The target is an anti-sigma factor antagonist from Streptomyces.

Target sequence: MDASDHDSEGGLSVLGVQFHRPNAYILTVRGVTGPGSSDVLDHAFTRATAVAQPVIVDLGALEFGDATLLGHLLGAYQSHRAVLVGPLSASFSRRLAVTGAASVFTVHATLTQALNGITLPPGADT

Starting nanobody, numbered sequentially along the chain: QVQLVESGGGLVQAGGSLRLSCAASGSISSFRFTGWYRQAPGKQRELVAAIFKKGNLLYADSVKGRFTLSRDNAKNTVYLQMNSLKPEDTAVYYCNVIDGSFYWGQGTQVTVSS

Folding the sequences together gives this model.
């Protein structure tokens, strides 16, 4: 059975869902991250990376992502080869480019495309 | 607020080595992310290597096997050992920390001549 977890704080909502076929953990991040988001993000990403499985982070409804969110995305990429689902907001896309993090992430246009990518061999390095 | 000071850049022949240092004003073991980025003229900044709070490492494919990142918690310093340098490694190298905010050093120039 699929399980879901939901965290919210201010204008931020994070939903985690365990998907089966393929096995993947899907985080959906909606709204705005800021100084008060740290605990919500820490809790959500800790759960997402607790099991050795692919992680998908859906950012299609993200309005603003701060440095703390980017740090979590980089960590999830390092440990679980996390991929992103867009479309990314213009502001967050610029943040990835300016910080040099754009070269790290694969950004899929849809969740279905991200799930299909899991059936292909990922890069071996971590 | 975190202050970062890079050092160790310079001019080196292709195939040579350099060691970059990034000294931080805070406890480097507490930072969520500490990394090295580089930017060549007219290019976008790119991640080169990083270390996370738990000590796990990330390298760009273009530097794997040639660059080694290490951390000295007692000195609050991160090192980037760069071996087998190529002209395409020529860039300004920046130290970056993520801990609530982004913190950047002023950068150190690395020039690799052929």
């Amino acid at each position: 059975m699929d399980a879901s977890d939901h965290d919210s704080e201010g204008g931020l909502s994070v939903l985690g869902v365990q998907f089966h076929r393929p096995n993947a953990y899907i985080l959906t991040v909606r709204g705005v991250t800021g100084p008060g988001s740290s605990d919500v993000l820490d809790h959500a990403f800790t759960r997402a990376t607790a099991v050795a499985q692919p992680v998908i982070v859906d950012l299609g409804a993200l309005e603003f992502g701060d440095a703390t969110l980017l740090g979590h995305l980089l960590g999830a990429y390092q440990s679980h080869r996390a991929v992103l689902v867009g479309p990314l907001s213009a502001s967050f896309s610029r943040r990835l480019a300016v910080t040099g993090a754009a070269s790290v992430f694969t950004v899929h246009a849809t969740l279905t495309q991200a799930l299909n990518g899991i059936t292909l061999p990922p890069g071996a390095d971590t | 607020q975190v202050q970062l000071v890079e050092s160790g850049g310079g001019l080196v022949q292709a195939g040579g080595s350099l060691r970059l240092s990034c000294a931080a004003s805070g406890s480097i073991s507490s930072f969520r992310f500490t990394g090295w980025y580089r930017q060549a003229p007219g290019k976008q900044r790119e991640l080169v290597a990083a270390i996370f709070k738990k000590g796990n490492l990330l390298y760009a494919d273009s530097v794997k096997g040639r660059f080694t990142l290490s951390r000295d918690n007692a000195k609050n310093t991160v090192y980037l050992q760069m071996n087998s340098l190529k002209p395409e490694d020529t860039a300004v190298y920046y130290c970056n920390v993520i801990d609530g905010s982004f913190y950047w050093g002023q950068g150190t120039q690395v020039t690799v001549s052929s």

All structures and binding changes described here are a computational model's predictions, not observations.

Problem. Step 1 makes I98V+S101D in the binder's CDR3, where I98 rests against target A67 and S101 only grazes it. How does this compare with the parent, the best design so far?

Solution. It is a predicted loss, and the starting design stays. The variant cannot be placed reliably, so the cause is uncertain: valine may reach A67 less well, or the new charge may be unwelcome.

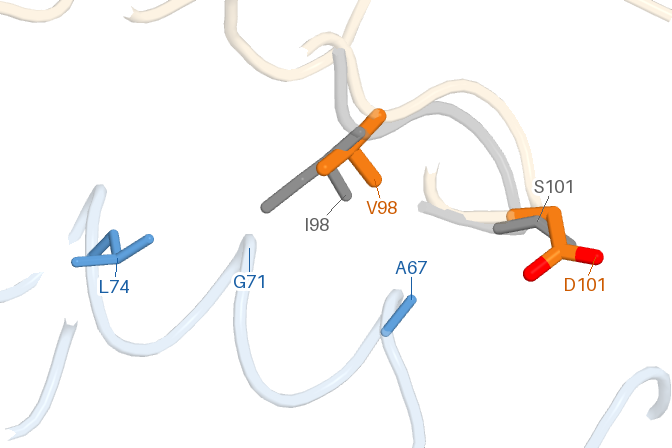
I98V+S101D is overlaid on the parent's pose near target A67, G71 and L74, with old side chains gray, new ones orange and target residues blue. Dashes in these pictures mark polar contacts in a single prediction; the text counts only contacts that most of the models share.

Problem. Step 2 makes F52V+L58F in CDR2. Binder F52 lies on target L74, G75 and Q78, and binder L58 on target Y77 and Q78. Can the aromatic ring move between these positions?

Solution. The modelled interaction gets weaker, and both mutations are dropped. No dependable pose emerges. Glycine leaves a helix surface open for a flat ring, and valine may be too short to cover target G75.

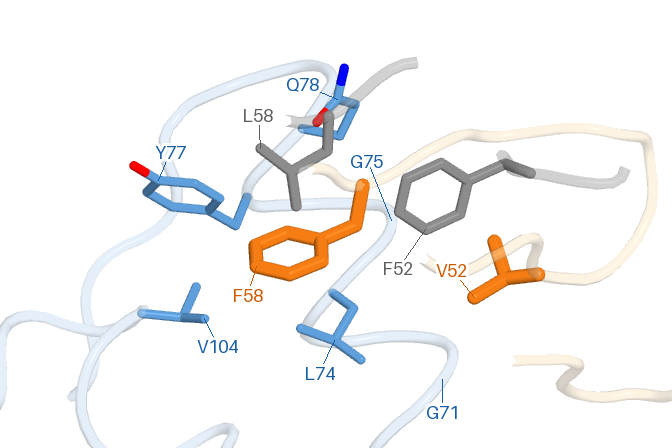
F52V+L58F is shown with target L74, G75, Y77 and Q78.

Problem. Step 3 makes I98N+F102L in CDR3. Binder I98 touches target A67, while binder F102 spans target A67, L70, R95 and T99. What follows?

Solution. This is a predicted gain, and the variant becomes the parent. N98 still touches A67 and adds a hydrogen bond to its backbone. L102 keeps only A67, while binder F33 gains contact with target G71. The new bond or an easier fit may outweigh the lost ring contacts, but the two mutations cannot be separated.

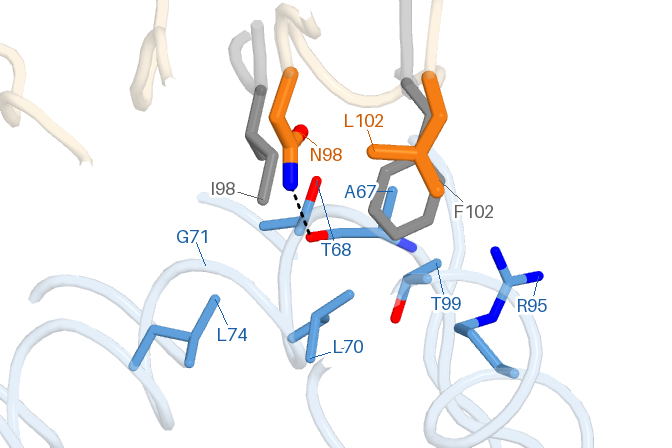
I98N+F102L is shown with target A67, L70, R95 and T99.

Problem. Step 4 makes F52Y+N56Q in CDR2. Binder F52 covers target L74, G75 and Q78, and binder N56 touches and hydrogen-bonds to Q78. What do an added hydroxyl and a longer amide do?

Solution. By the model, the variant is much less likely to bind, so the parent stands. Its placement is uncertain. The hydroxyl may crowd the helix, or glutamine may overshoot Q78.

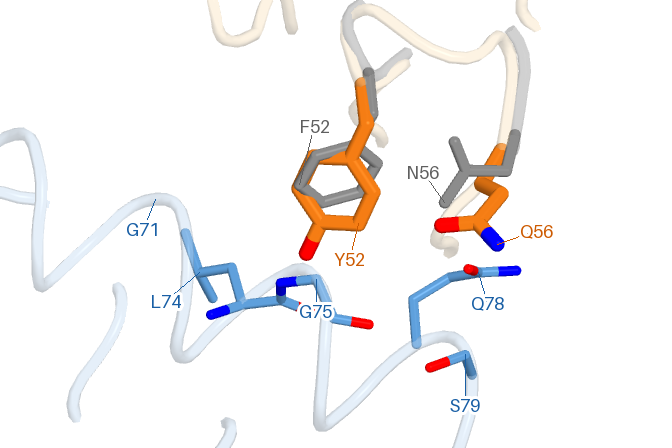
F52Y+N56Q is overlaid on the parent's pose beside target L74, G75 and Q78.

Problem. Step 5 makes F33L+N56S. Binder F33, in CDR1, sits against target G71 and L74, and binder N56 bonds to target Q78. How do two smaller side chains fare?

Solution. The modelled interface improves greatly, and both mutations are carried forward. L33 keeps L74, S56 only brushes Q78, and the binder's framework R45 now meets target G100. Both mutated positions lose contacts, so their own interactions do not explain the gain. Less bulk may let the whole binder settle better.

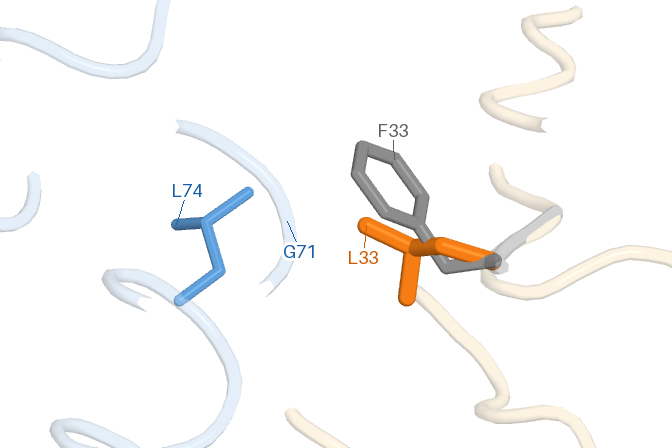
F33L is shown with target G71 and L74.

Problem. Step 6 makes L33I+S101E. Binder L33 contacts target L74, and binder S101 just reaches target A67. What comes of shifting a branch and adding an acid?

Solution. The modelled interaction gets stronger, making this the parent. I33 touches both G71 and L74, while E101 stays peripheral. Binder S56 now hydrogen-bonds to target Q78, and framework L47 gains a backbone hydrogen bond to target S103. A better fit of isoleucine on the helix is plausible, though glutamate may contribute too.

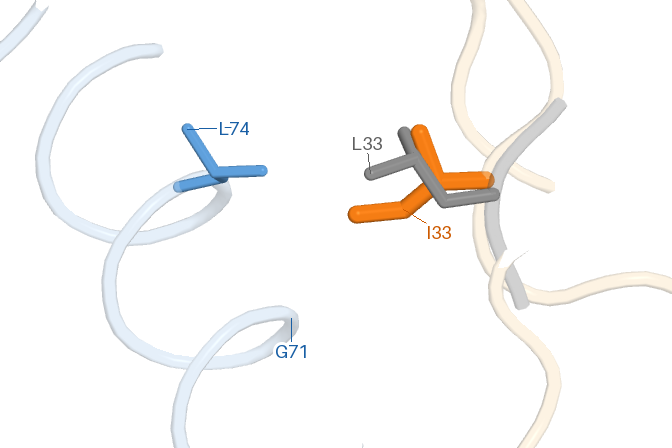
L33I is shown with target G71 and L74.

Problem. Step 7 makes L58Y+N98Q. Binder L58 leans on target Y77 and Q78, and binder N98 bonds to the backbone of target A67. Is there room for larger side chains?

Solution. The result is a large predicted loss, and neither mutation is kept. Without a trustworthy pose, the reasons are tentative. Glutamine's extra carbon could displace the amide, and tyrosine, like phenylalanine earlier, may be too bulky at 58.

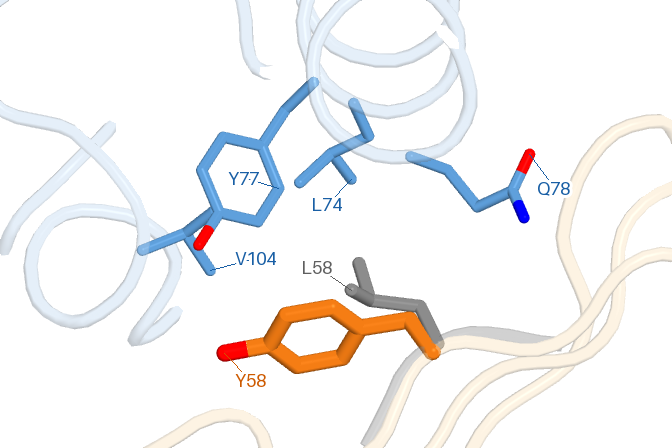
L58Y is overlaid on the parent's pose beside target Y77 and Q78.

Problem. Step 8 makes F52W+L58V. Binder F52 and L58 together cover target L74, G75, Y77 and Q78. What happens when one grows and the other shrinks?

Solution. The modelled interface deteriorates sharply, leaving the parent in place. The model finds no convincing arrangement. Tryptophan may sit awkwardly on the helix, and valine may fall short of Y77.

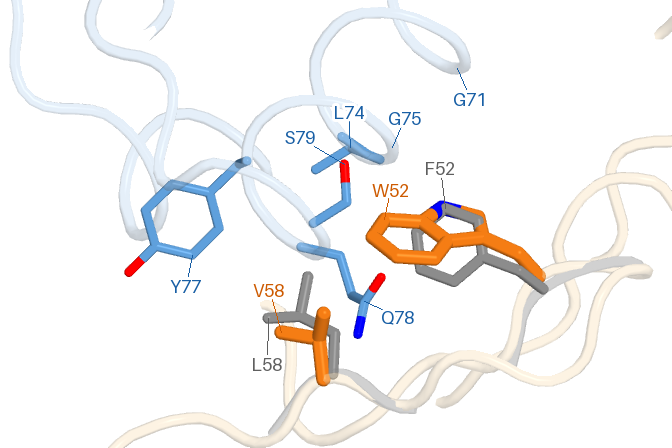
F52W+L58V is overlaid on the parent's pose beside target L74, G75, Y77 and Q78.

Problem. Step 9 makes G100K+L102I in CDR3. Binder G100 skims target A67 and T68, and binder L102 rests on A67. How does the interface respond?

Solution. Predicted binding is about the same, and the parent is retained. K100 remains marginal and I102 keeps A67. Two backbone hydrogen bonds disappear, from binder L47 to target G100 and from binder N98 to target A67, so neither seems indispensable. Lysine probably finds room at the edge, and isoleucine resembles leucine in size and character.

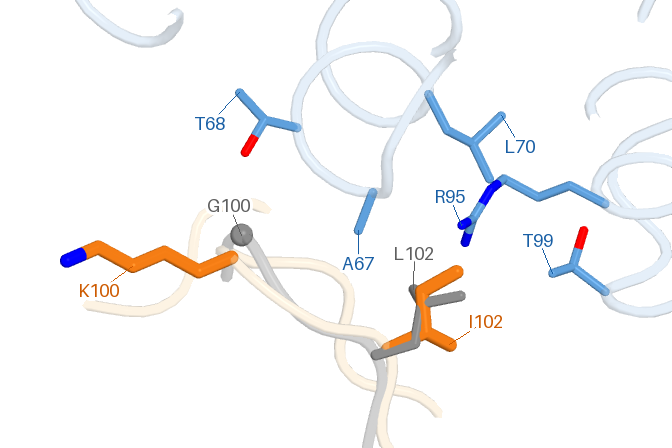
G100K+L102I is shown with target A67, T68 and L70.

Problem. Step 10 makes F52L+L102G. Binder F52 lies across target L74, G75 and Q78, and binder L102 touches target A67. What is the effect of trimming both?

Solution. The variant is far less likely to bind, by the model, and is discarded. Its pose is unresolved. Glycine removes a hydrophobic contact and may loosen CDR3, while leucine lacks the ring's flat face.

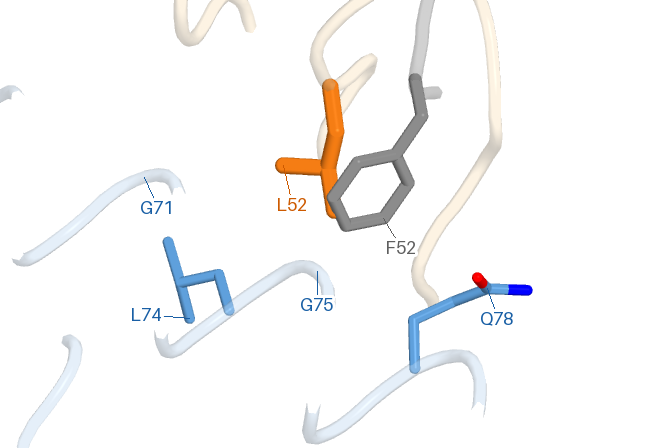
F52L is shown with target L74, G75 and Q78.

Problem. Step 11 makes F52T+L102V, at the same binder positions facing target L74, G75, Q78 and A67. Do short, branched side chains serve?

Solution. A large predicted loss leaves the parent unchanged. Again the binder has no reliable placement. Threonine probably covers too little of the helix and brings a hydroxyl to a largely nonpolar patch; valine's share is unknown.

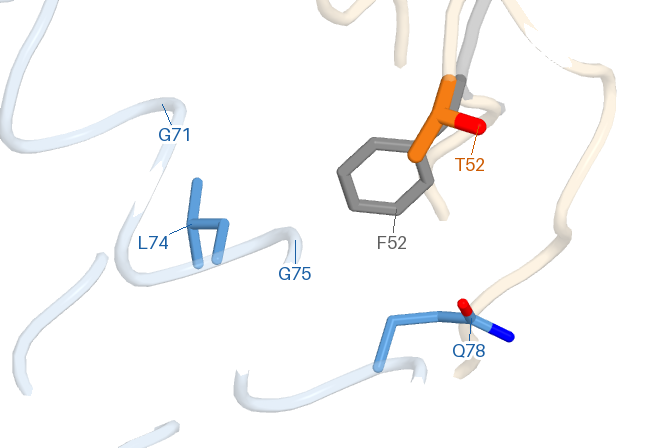
F52T is overlaid on the parent's pose beside target L74, G75 and Q78.

Problem. Step 12 makes I33Q+L102I. Binder I33 nestles against target G71 and L74, and binder L102 against target A67. How does a polar residue at 33 fare?

Solution. The modelled interaction weakens, and the parent stays. Q33 keeps both contacts and adds a hydrogen bond to the G71 backbone. I102 still touches A67, but binder R45 loses target T99. Since L102I was tolerated in step 9, albeit with another partner, suspicion falls on glutamine. One hydrogen bond may not repay the cost of stripping water from an amide beside L74.

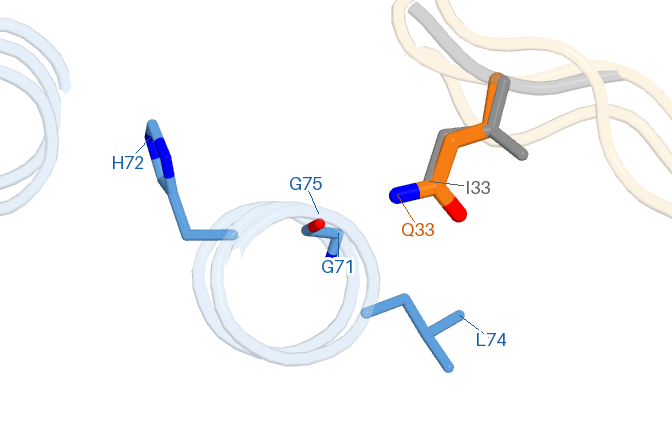
I33Q is shown with target G71 and L74.

Problem. Step 13 makes F52L+N98A. Binder F52 contacts target L74, G75 and Q78, and binder N98 touches and bonds to target A67. What do two aliphatic replacements bring?

Solution. Modelled binding becomes much weaker, and the variant is set aside with no credible pose. F52L has now accompanied two large losses, which points toward the missing ring, although alanine also gives up the amide at 98.

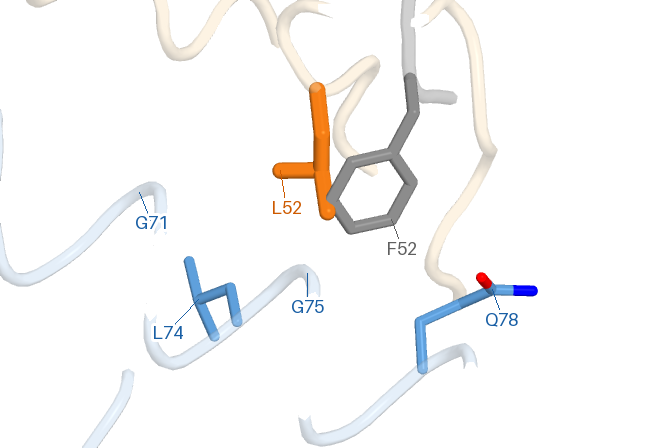
F52L is shown with target G71, L74, G75 and Q78.

Problem. Step 14 makes N98Q+L102M. Both original binder residues contact target A67, N98 with a hydrogen bond. What does a longer reach do?

Solution. The modelled interface deteriorates badly, so the parent holds. Q98 loses the bond and only grazes target A67, L70, G71 and L74. M102 reaches target A67, L70 and T99, while binder L47 loses its bond to target S103. Losing the bond at 98 was tolerated in step 9, so the extra length itself may be shifting the binder.

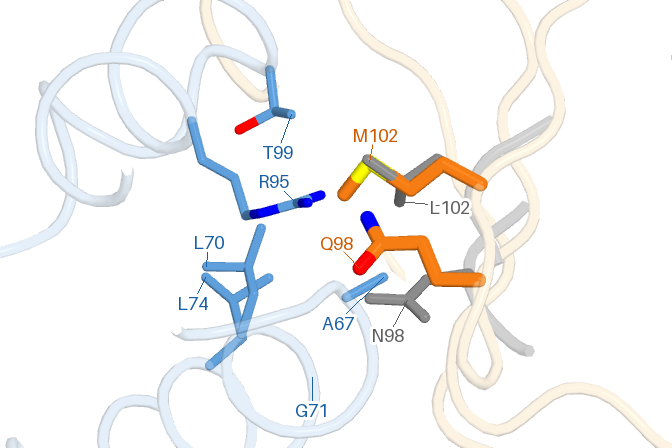
N98Q+L102M is shown with target A67, L70, G71, L74 and T99.

Problem. Step 15 makes R32H+L102W. Binder R32, in CDR1, forms a salt bridge with target D42, and binder L102 touches target A67. How do rings behave here?

Solution. This is a heavy predicted loss, and both mutations are rejected. The pose is too uncertain to read. Histidine, shorter and mostly neutral, is unlikely to keep the salt bridge, and tryptophan may crowd the interface.

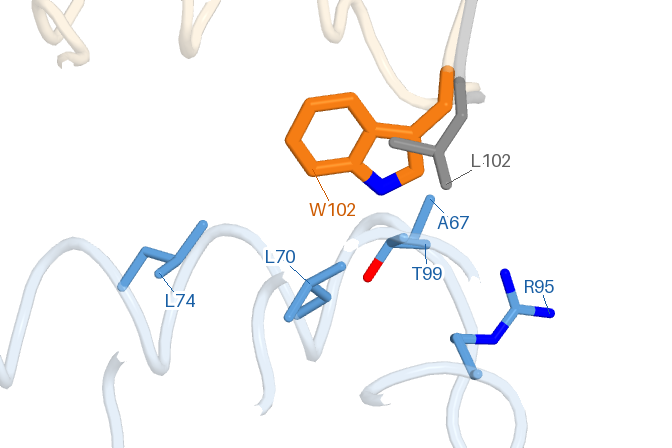
L102W is overlaid on the parent's pose beside target A67, L70, L74 and T99.

Problem. Step 16 makes F52W+L102N. Binder F52 rests on target L74, G75 and Q78, and binder L102 on target A67. What results from a larger ring and a small amide?

Solution. The model makes binding much less likely, and the parent remains. W52 keeps all three contacts, but nearby binder S56 loses its bond to Q78. N102 only skirts target A67, L70, R95 and T99. The larger ring may disturb CDR2, while asparagine gives up hydrophobic packing.

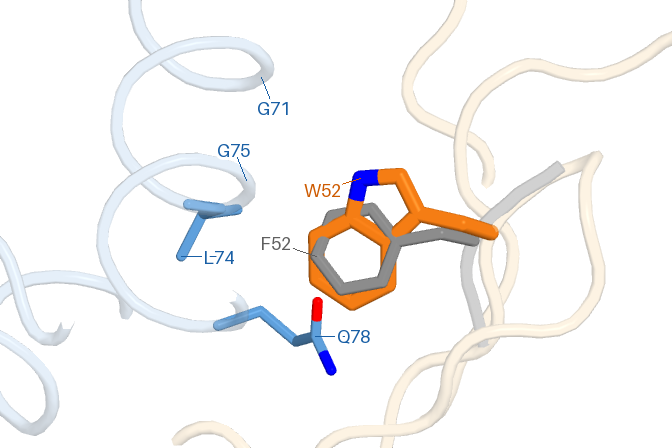
F52W is shown with target L74, G75 and Q78.

Problem. Step 17 makes I33G+L57R. Binder I33 contacts target G71 and L74, and binder L57, in CDR2, makes a backbone hydrogen bond to target Q78. What changes?

Solution. The modelled interaction gets far weaker, and neither mutation survives. No secure pose is found. A backbone bond could in principle outlast a side-chain swap, so the gap glycine leaves beside L74 is the likelier cause, though arginine is not cleared.

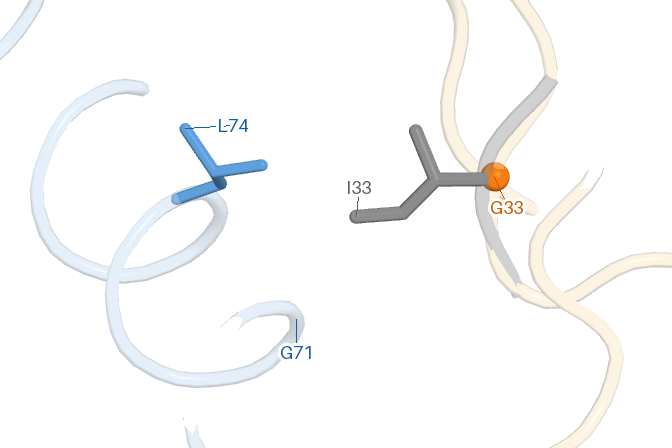
I33G is overlaid on the parent's pose beside target G71 and L74.

Problem. Step 18 makes G100T+L102W. Binder G100 lightly touches target A67 and T68, and binder L102 sits on A67. What does added bulk in CDR3 do?

Solution. It brings a large predicted loss, and the parent is kept. T100 stays marginal, while W102 leaves A67 for target L70, L74 and T99. Binder Y37 and R45 both lose T99, and binder L47 loses its backbone bond with target G100. Tryptophan appears to wedge the framework away, though threonine may also strain the loop.

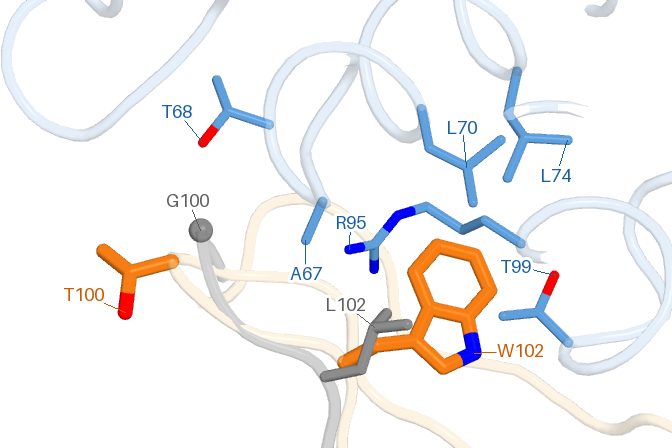
G100T+L102W is shown with target A67, T68, L70, L74 and T99.

The best design comes from step 6. It differs from the start by F33I+N56S+I98N+S101E+F102L and is predicted to bind much better, with a confidently modelled interface.

Final sequence: QVQLVESGGGLVQAGGSLRLSCAASGSISSFRITGWYRQAPGKQRELVAAIFKKGSLLYADSVKGRFTLSRDNAKNTVYLQMNSLKPEDTAVYYCNVNDGELYWGQGTQVTVSS

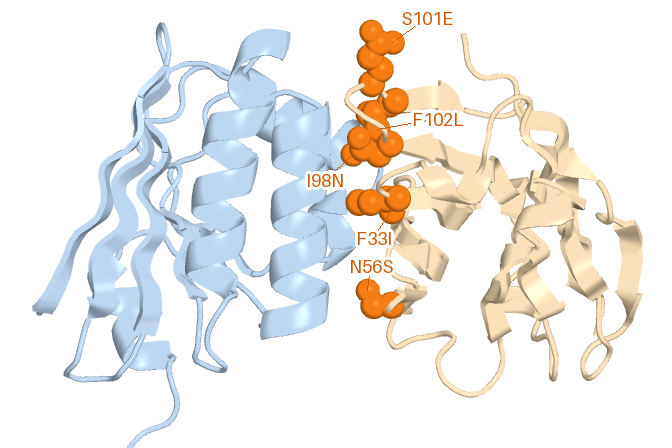
The final complex is shown with the target pale blue, the binder pale orange and side chains that differ from the start as orange spheres.

The predictions favor a binder that fits closely along the target's helical face from A67 to Q78, though paired mutations make each single-position preference an inference. Binder position 52 suits phenylalanine, lying over target L74, G75 and Q78; every replacement, smaller or larger, came with a predicted loss. Position 33 suits a branched hydrophobic residue, preferably isoleucine, against target G71 and L74. Around target Y77 and Q78, the favored binder residues are L58 for packing, a small polar S56, and L57 with its backbone bond.

Facing target A67, the model favors asparagine at binder 98 and leucine or isoleucine at 102. Binder 100 and 101 lie at the edge and can carry charge, as lysine and glutamate respectively. Binder R32 supplies the salt bridge to target D42. The framework matters too: binder Y37, R45, L47 and W104 together cover target T99, G100, S103 and V104. Binder K64 remains near the like-charged target R81, an untested point.

The predictions argue against glycine or glutamine at binder 33, rings at 58, a longer amide at 98, and very small, polar or bulky residues at 102. Added contacts at one position appear to be worth little when they unseat the rest of the binder.